# Shaping a minibinder for flavodoxin

How can a helical protein grip a surface made largely of loops and rich in negative charge? This site on flavodoxin from Thermodesulfobacteriota mixes carboxylates and exposed backbone, both comfortable in water, with aromatic rings and a methionine. A binder has to cover the greasy parts while compensating the polar groups for the water they lose.

Target sequence: MSKVLILFGSSTGNTESIAQKLEELVAAGGHEVTLLNAAEASADNLADGYDAVLMGCSAWGMEDLELQDDFAPLFDEMENMGLKGKKLAAFASGDMEYEHYCGAVPAIEEKARGLGAEVICEGLKIEGDASSDPDAVSAFAEDVLKKL

Starting minibinder, 94 residues: YVLSPEEIKGYVAEYDAIAKEVIRLFKARLREIDAQYSSLPIRQALVAEAAVKYSAELKKRIEEKFGKDPALNDPELKAIFDERFAKYVARMRQ

Modelled complex:
């Protein structure tokens, strides 16, 4: 049994729906799960007391990658979260027609690795909300559960 | 119609200024929805409705600003505007 934080930044609800489904699936796997909206979070010691952090963030930008508004300041302060030695996985909803498709996923993974987190599986990238690709969401949850 | 790169850049900047204001209004509507409704499916339905409304508002404001501008006969500028519109509409869905 692990203590898992699911942190998400979502404006239109797509990434939030994925976070809610992951909460359900990880809790069904016998773990203690906390779901936290980035809008209500502070970076300081955010990961303290958790074994794993799942980070979800939508992203878009015309020229440069722009992270979801509530998540962006937390991303800038990720070094303050206490991620060293923690398990981490990333997820996002995006639009496959644009070059920055789910670009928050590799950005989170790269920064987390640099801070000493263990990125435990391939990040989840889908279009739409959780119901648009339930098999992909379930497969990602299974990958996370294998490493908890 | 052949616009210089600098003229194209100026038109794109004006487009982006209009679009940024529409995005700001869209985001304000999303925060109203978040404050008023706790149900994610209800919020998602209202957000989808807002995305349609503000996509139409963007189209309207762009037409008001540029609709009779002969610069849009330049196929490069027209293609950039079409791509920008699609990107901003997609942004409202994210």
């Amino acid at each position: 049994m692990s203590k898992v934080l699911i942190l998400f930044g979502s404006s239109t609800g797509n990434t939030e729906s994925i976070a809610q489904k992951l909460e359900e699936l990880v809790a069904a796997g016998g773990h203690e799960v906390t779901l936290l909206n980035a809008a209500e979070a502070s970076a300081d010691n955010l990961a303290d007391g958790y074994d794993a952090v799942l980070m979800g963030c939508s992203a878009w930008g015309m020229e440069d990658l722009e992270l979801q508004d509530d998540f962006a300041p937390l991303f800038d302060e990720m070094e303050n979260m206490g991620l060293k030695g923690k398990k981490l996985a990333a997820f996002a909803s995006g639009d496959m027609e644009y070059e920055h498709y789910c670009g928050a996923v590799p950005a989170i993974e790269e920064k987390a690795r640099g801070l000493g987190a263990e990125v435990i599986c391939e990040g989840l990238k889908i279009e739409g909300d959780a119901s648009s690709d339930p098999d992909a969401v379930s497969a990602f949850a299974e990958d996370v559960l294998k490493k908890l | 119609y052949v616009l210089s790169p600098e003229e194209i850049k100026g038109y794109v900047a004006e487009y982006d200024a209009i679009a940024k204001e529409v995005i700001r209004l869209f985001k304000a509507r999303l925060r109203e929805i978040d404050a008023q409704y706790s149900s994610l499916p209800i919020r998602q339905a209202l957000v989808a409705e807002a995305a349609v409304k503000y996509s139409a508002e963007l189209k309207k404001r762009i037409e008001e600003k540029f609709g009779k501008d002969p610069a849009l006969n330049d196929p490069e500028l027209k293609a950039i505007f079409d791509e920008r519109f699609a990107k901003y509409v997609a942004r409202m869905r994210q």

Every structure and binding outcome here is a computer prediction, not a measurement. Each design makes one mutation in the working design, meaning the best binder so far, and only improvements are carried forward.

## 1. p.Lys59Leu

Binder Lys59, on helix 2, makes no lasting contact with the target. What does leucine do here?

Result: Predicted binding is essentially unchanged, and lysine stays. Leucine also finds no steady partner, so the position probably lies too far away to matter.

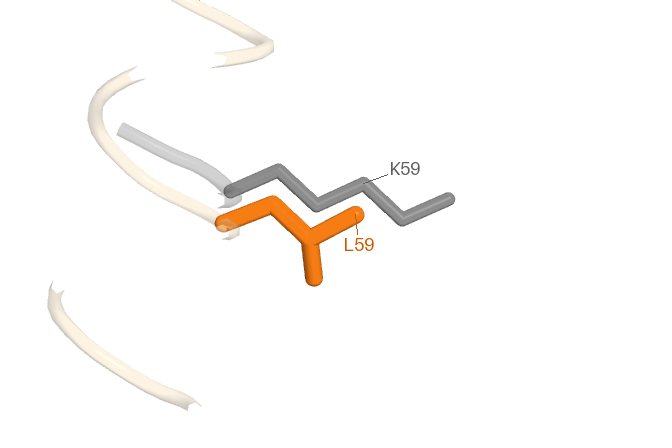
Close-up of p.Lys59Leu, with the old side chain gray and the new one orange; target residues, otherwise blue, are too distant to appear. Here and below, any dashes link polar atoms that lie close in one sampled model; a bond that most other predictions lack is treated as absent in the text.

## 2. p.Gln44Tyr

On helix 2, binder Gln44 hydrogen-bonds to target Asp129. How does tyrosine compare?

Result: Predicted binding is greatly reduced. No reliable bound arrangement emerges, so we can only suspect that the rigid ring is too bulky.

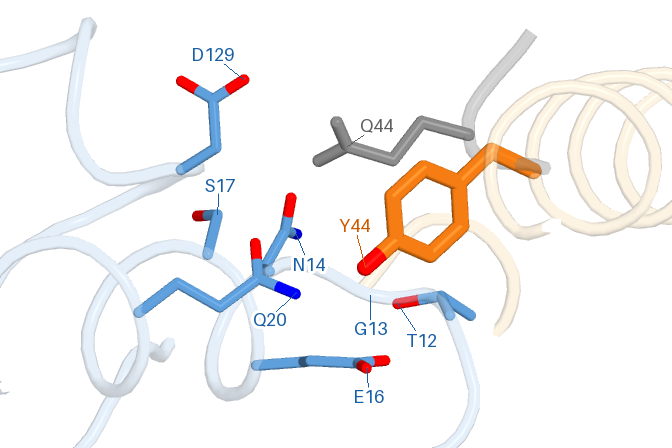
The p.Gln44Tyr site, with target Gly13, Asn14 and Asp129.

## 3. p.Gln44Ile

Isoleucine cannot make the hydrogen bond from binder Gln44 to target Asp129. What follows from that swap?

Result: Predicted binding is about the same, so glutamine remains. Isoleucine rests against target Gly13, as binder Leu40 now does, and this packing may offset the lost bond.

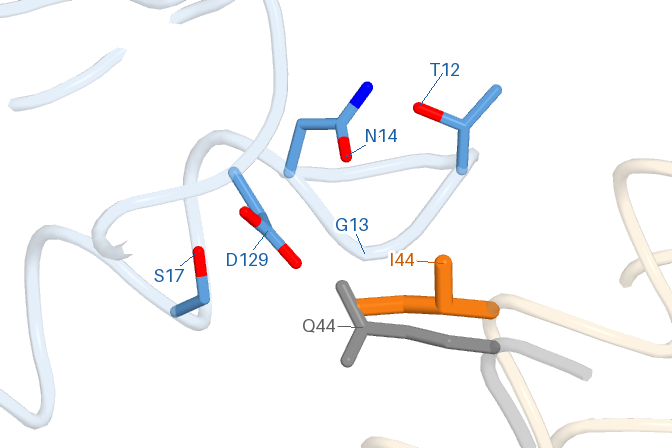
Target Gly13 and Asp129 around p.Gln44Ile.

## 4. p.Lys87Gln

Binder Lys87, on helix 3, lies against target Met62 and Tyr98, its backbone hydrogen-bonded to the latter. What if it becomes a neutral amide?

Result: Predicted binding holds level, and the mutation is set aside. Glutamine keeps the packing and trades the old hydrogen bond for bonds to the backbone of target Glu97 and Glu99, apparently an even exchange.

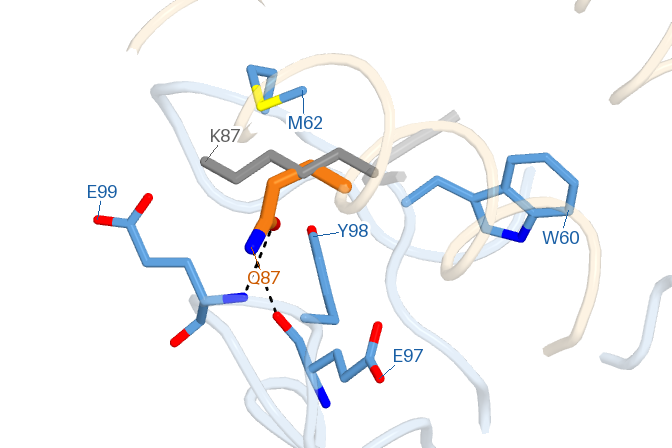
A view of p.Lys87Gln with target Met62, Glu97, Tyr98 and Glu99.

## 5. p.Gln44Glu

Glutamate has nearly the shape of binder Gln44, the partner of target Asp129. How does it fare?

Result: Predicted binding is sharply reduced, and the binder cannot be placed with confidence. Glutamate lacks the amide's hydrogen-bond donor, and its charge is plausibly repelled by the target's aspartate.

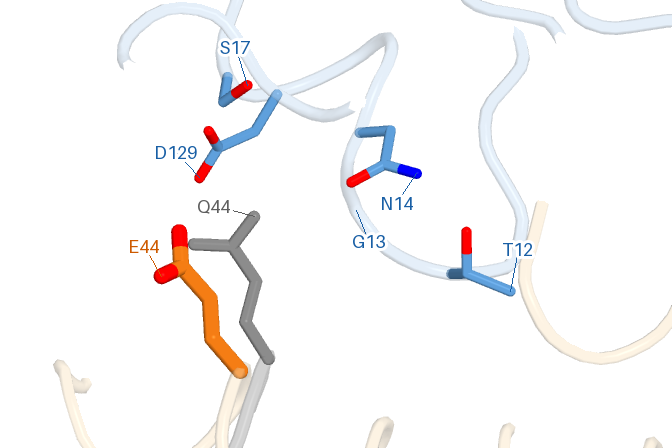
The p.Gln44Glu variant laid onto the earlier design's pose, near target Asn14 and Asp129.

## 6. p.Arg91Gln

Binder Arg91, on helix 3, leans on target Trp60. What happens with a shorter, uncharged side chain?

Result: Predicted binding is improved, and this becomes the working design. Gln91 touches target Trp60, Gly61 and Tyr98 and hydrogen-bonds to the Gly61 backbone, while binder Phe26 and Lys27 also reach that tryptophan. The closer fit seems to outweigh a new approach of like charges, binder Asp16 and target Glu63.

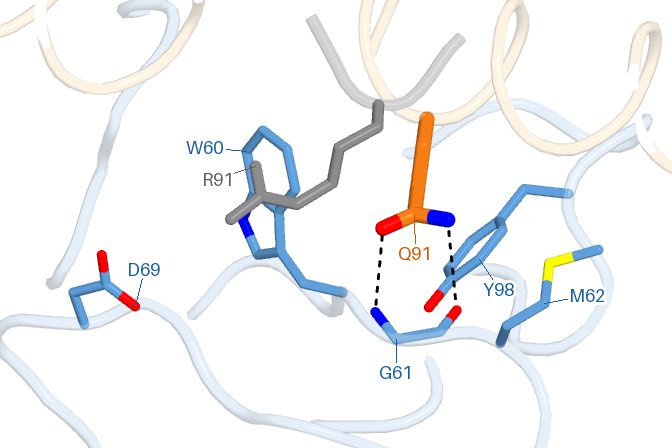
Target Trp60, Gly61 and Tyr98 beside p.Arg91Gln.

## 7. p.Gln94Thr

The binder's terminal Gln94 hydrogen-bonds through its backbone to target Thr12 and Asn14. It also bonds to the backbone of target Ala59 and touches target Gly94. How does threonine compare?

Result: Predicted binding is reduced. Of those contacts, only the bond to Thr12 survives, probably because threonine is too short to bridge the loops.

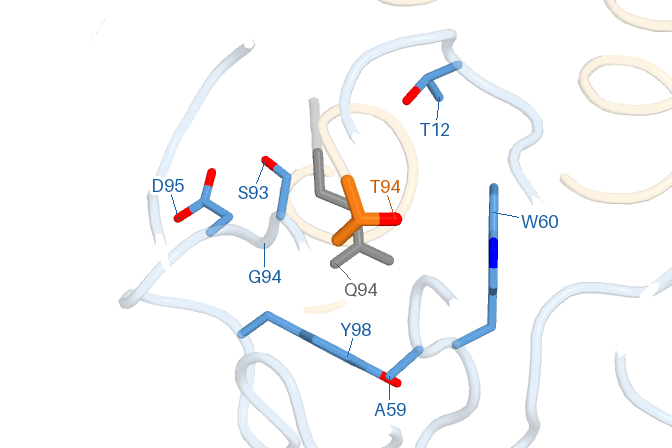
The p.Gln94Thr site among target Thr12, Ala59 and Gly94.

## 8. p.Gln91Tyr

Binder Gln91 sits against target Trp60 and Tyr98 and bonds to target Gly61. What does an aromatic ring do in this company?

Result: Tyrosine reduces predicted binding. It keeps only Trp60, and binder Phe26 and Gln44 lose contacts too, suggesting that the ring both forfeits the backbone bond and shifts the binder.

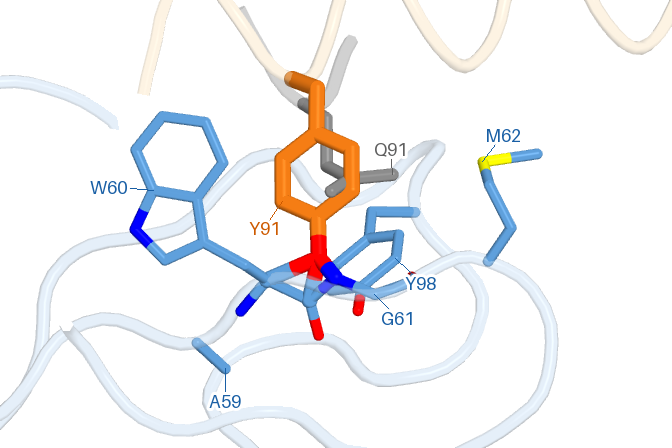
A view of p.Gln91Tyr with target Trp60, Gly61 and Tyr98.

## 9. p.Leu25Glu

Binder Leu25, on helix 1, has no regular partner on the target. Does a negative charge here matter?

Result: Predicted binding is effectively unchanged, and leucine stays. Glutamate likewise makes no steady contact, presumably lying beyond the reach of the target's acids.

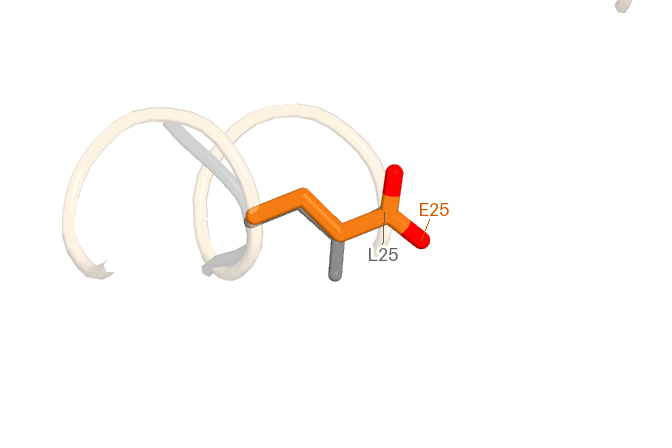
The p.Leu25Glu site, with no target residue near enough to draw.

## 10. p.Val47Ala

On helix 2, binder Val47 meets target Thr12. What comes of trimming it to a methyl group?

Result: Predicted binding is improved, so Ala47 joins the working design. It still touches target Thr12, while binder Leu30 ceases to. Relief of crowding is possible, but the contacts do not establish the cause.

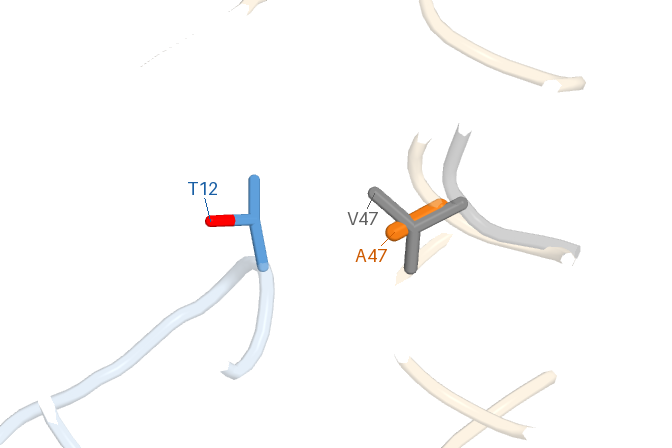
Target Thr12 beside p.Val47Ala.

## 11. p.Gln44Gly

In the working design, binder Gln44 now lies against target Gly13 and hydrogen-bonds to target Asn14. What if its side chain goes altogether?

Result: Predicted binding is reduced. Glycine only grazes target Thr12. Unlike isoleucine, it seems to offer too little packing to replace the bond, and it may also loosen the helix.

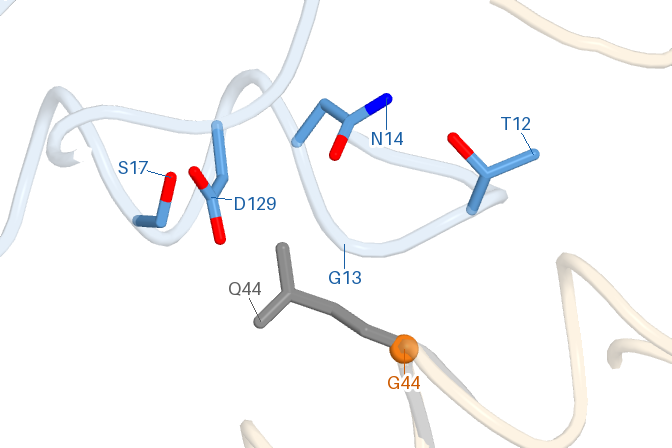
The p.Gln44Gly site, with target Thr12, Gly13 and Asn14.

## 12. p.Gln91Trp

Binder Gln91 contacts target Trp60, Gly61 and Tyr98. How does tryptophan's broad surface compare?

Result: This design has reduced predicted binding. Tryptophan touches the same residues and adds target Met62, but the Gly61 hydrogen bond goes, as does a salt bridge between binder Arg93 and target Glu97. Extra packing apparently cannot repay these losses.

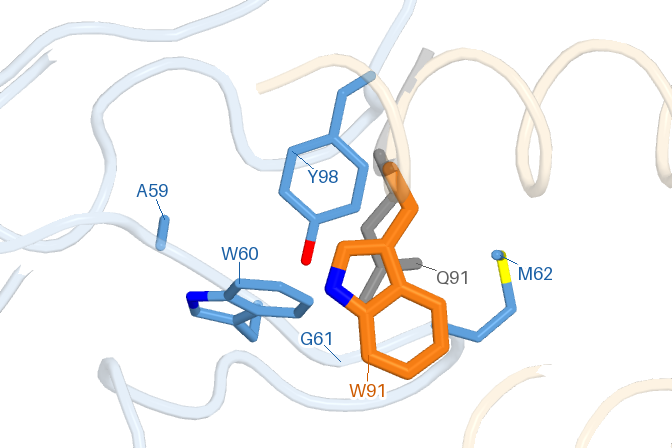
Target Trp60, Gly61, Met62 and Tyr98 around p.Gln91Trp.

## 13. p.Lys87Gln

Binder Lys87 now touches target Met62 and forms a salt bridge with target Glu99. What does glutamine do in this setting?

Result: Predicted binding is improved, and Gln87 is kept. It lies against target Met62, Tyr98 and Glu99 and bonds to the backbone of target Glu97 and Glu99. The same bonds brought no gain in design 4, so their value probably depends on the mutations adopted since.

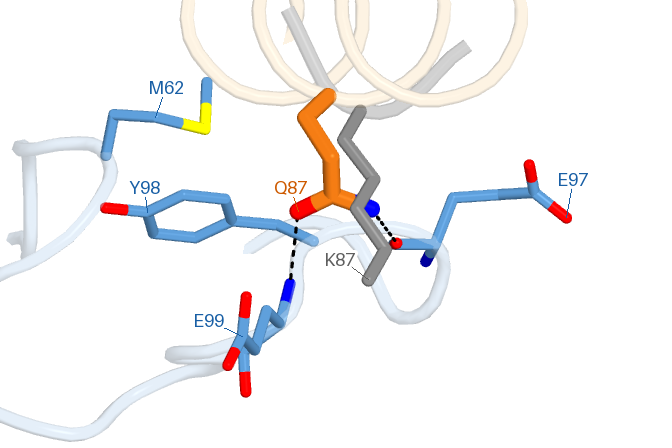
The p.Lys87Gln site beside target Met62, Glu97, Tyr98 and Glu99.

## 14. p.Gln94Met

Binder Gln94 hydrogen-bonds to target Thr12 and the backbone of target Ala59. What about a nonpolar side chain of similar length?

Result: Predicted binding is strongly reduced. Methionine nestles among target Ala59, Trp60, Gly94 and Tyr101 and keeps the Thr12 bond, but binder Arg93 loses its salt bridge to target Asp95. As with threonine, the Ala59 bond is missing, suggesting that polarity matters as well as reach.

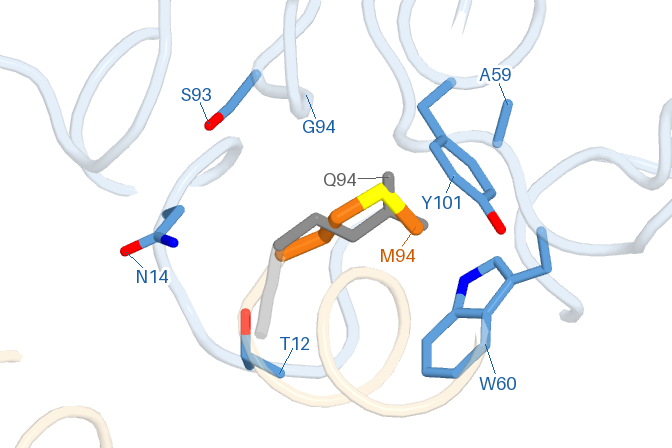
A view of p.Gln94Met with target Ala59, Trp60, Gly94 and Tyr101.

## 15. p.Arg84Glu

Binder Arg84, on helix 3, rests on target Met62 and forms a salt bridge with target Glu63. What does reversing its charge do?

Result: The reversal greatly reduces predicted binding and leaves no dependable model of the complex. The likely cause is an attraction turned into repulsion between carboxylates.

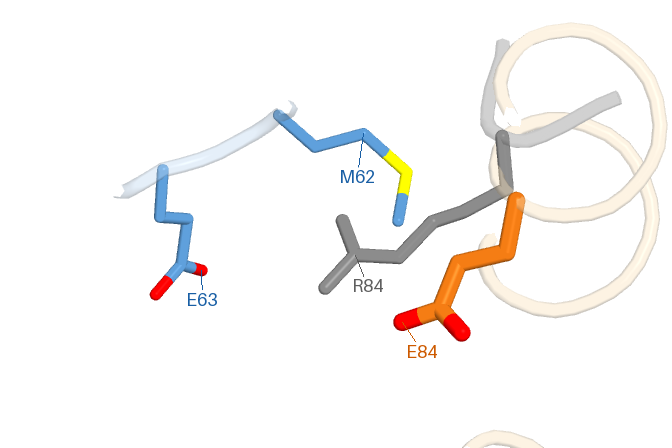
Target Met62 and Glu63 beside p.Arg84Glu.

## 16. p.Gln91Ala

Binder Gln91 reaches the backbone of target Gly61, alongside target Trp60 and Tyr98. How does little alanine fare?

Result: Predicted binding is reduced. Alanine touches both rings but loses Gly61. Arginine, tyrosine and tryptophan also lack that hydrogen bond, which points to it as glutamine's advantage.

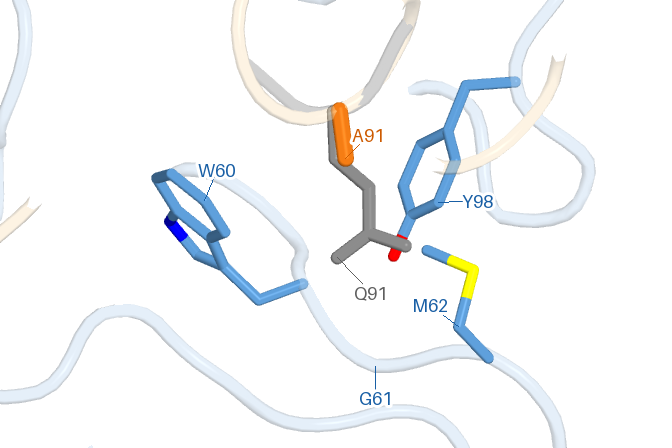
The p.Gln91Ala site among target Trp60, Gly61 and Tyr98.

## 17. p.Glu83His

Binder Glu83, on helix 3, makes no persistent target contact. Does histidine change anything?

Result: Predicted binding is improved, and His83 enters the working design. It settles against target Glu99. The gain may come from that contact, from removing a negative charge near an acidic loop, or from both.

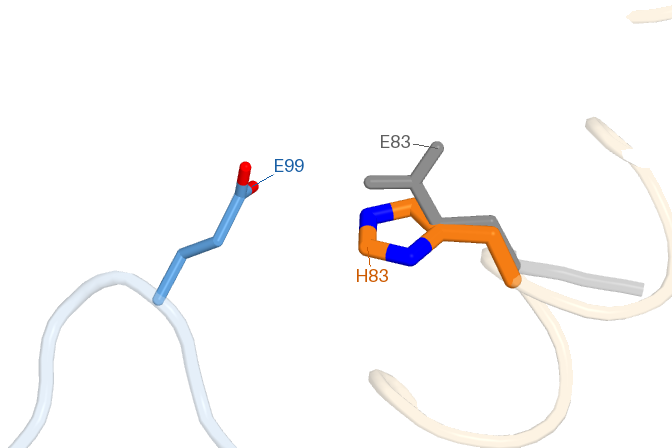
Target Glu99 beside p.Glu83His.

## 18. p.Leu40Lys

Binder Leu40, on helix 2, covers target Gly13, Glu16 and Ser17. What does a positive charge do beside that glutamate?

Result: Predicted binding is sharply reduced. Lysine gives up the packing and hydrogen-bonds to target Gln20, while binder Phe26 and Gln44 also lose contacts. Leucine's nonpolar surface probably helps seat the helix.

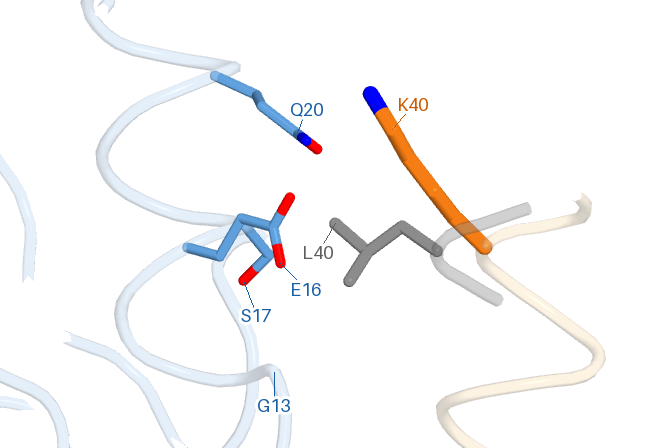
A view of p.Leu40Lys with target Gly13, Glu16, Ser17 and Gln20.

## What does this target want from a binder?

The highest-ranked design carries p.Val47Ala + p.Glu83His + p.Lys87Gln + p.Arg91Gln. Its predicted binding is greatly improved over the start, and its interface is modelled with confidence.

Final sequence: YVLSPEEIKGYVAEYDAIAKEVIRLFKARLREIDAQYSSLPIRQALAAEAAVKYSAELKKRIEEKFGKDPALNDPELKAIFDHRFAQYVAQMRQ

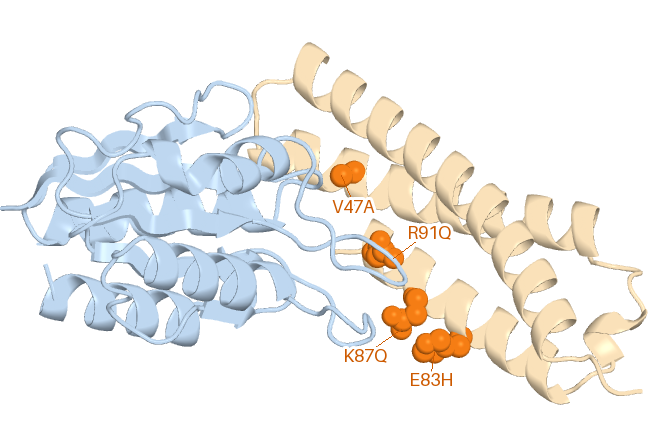
The whole final complex, with the target pale blue, the binder pale orange and the side chains that differ from the start as orange spheres.

The predictions favor neutral amides that reach the backbone of the target's loops. Binder Gln87 bonds to target Glu97 and Glu99, binder Gln91 to target Gly61, and binder Gln94 to target Ala59, although the benefit at position 87 depends on the rest of the design. Nearby, they favor histidine at binder position 83 and arginine at 84, facing target Glu99 and Glu63 respectively.

On the binder's helix 2, they favor nonpolar leucine at 40, small alanine at 47 and a medium-sized, uncharged residue at 44, either glutamine or isoleucine. The mutations tried at 25 and 59, away from the interface, make little difference.

They argue against glutamate at binder positions 44, 83 and 84, tyrosine or glycine at 44, and trading the backbone hydrogen bonds at 91 or 94 for larger greasy contacts. Even on this acidic target, they disfavor a positive charge at 40, where it replaces close packing.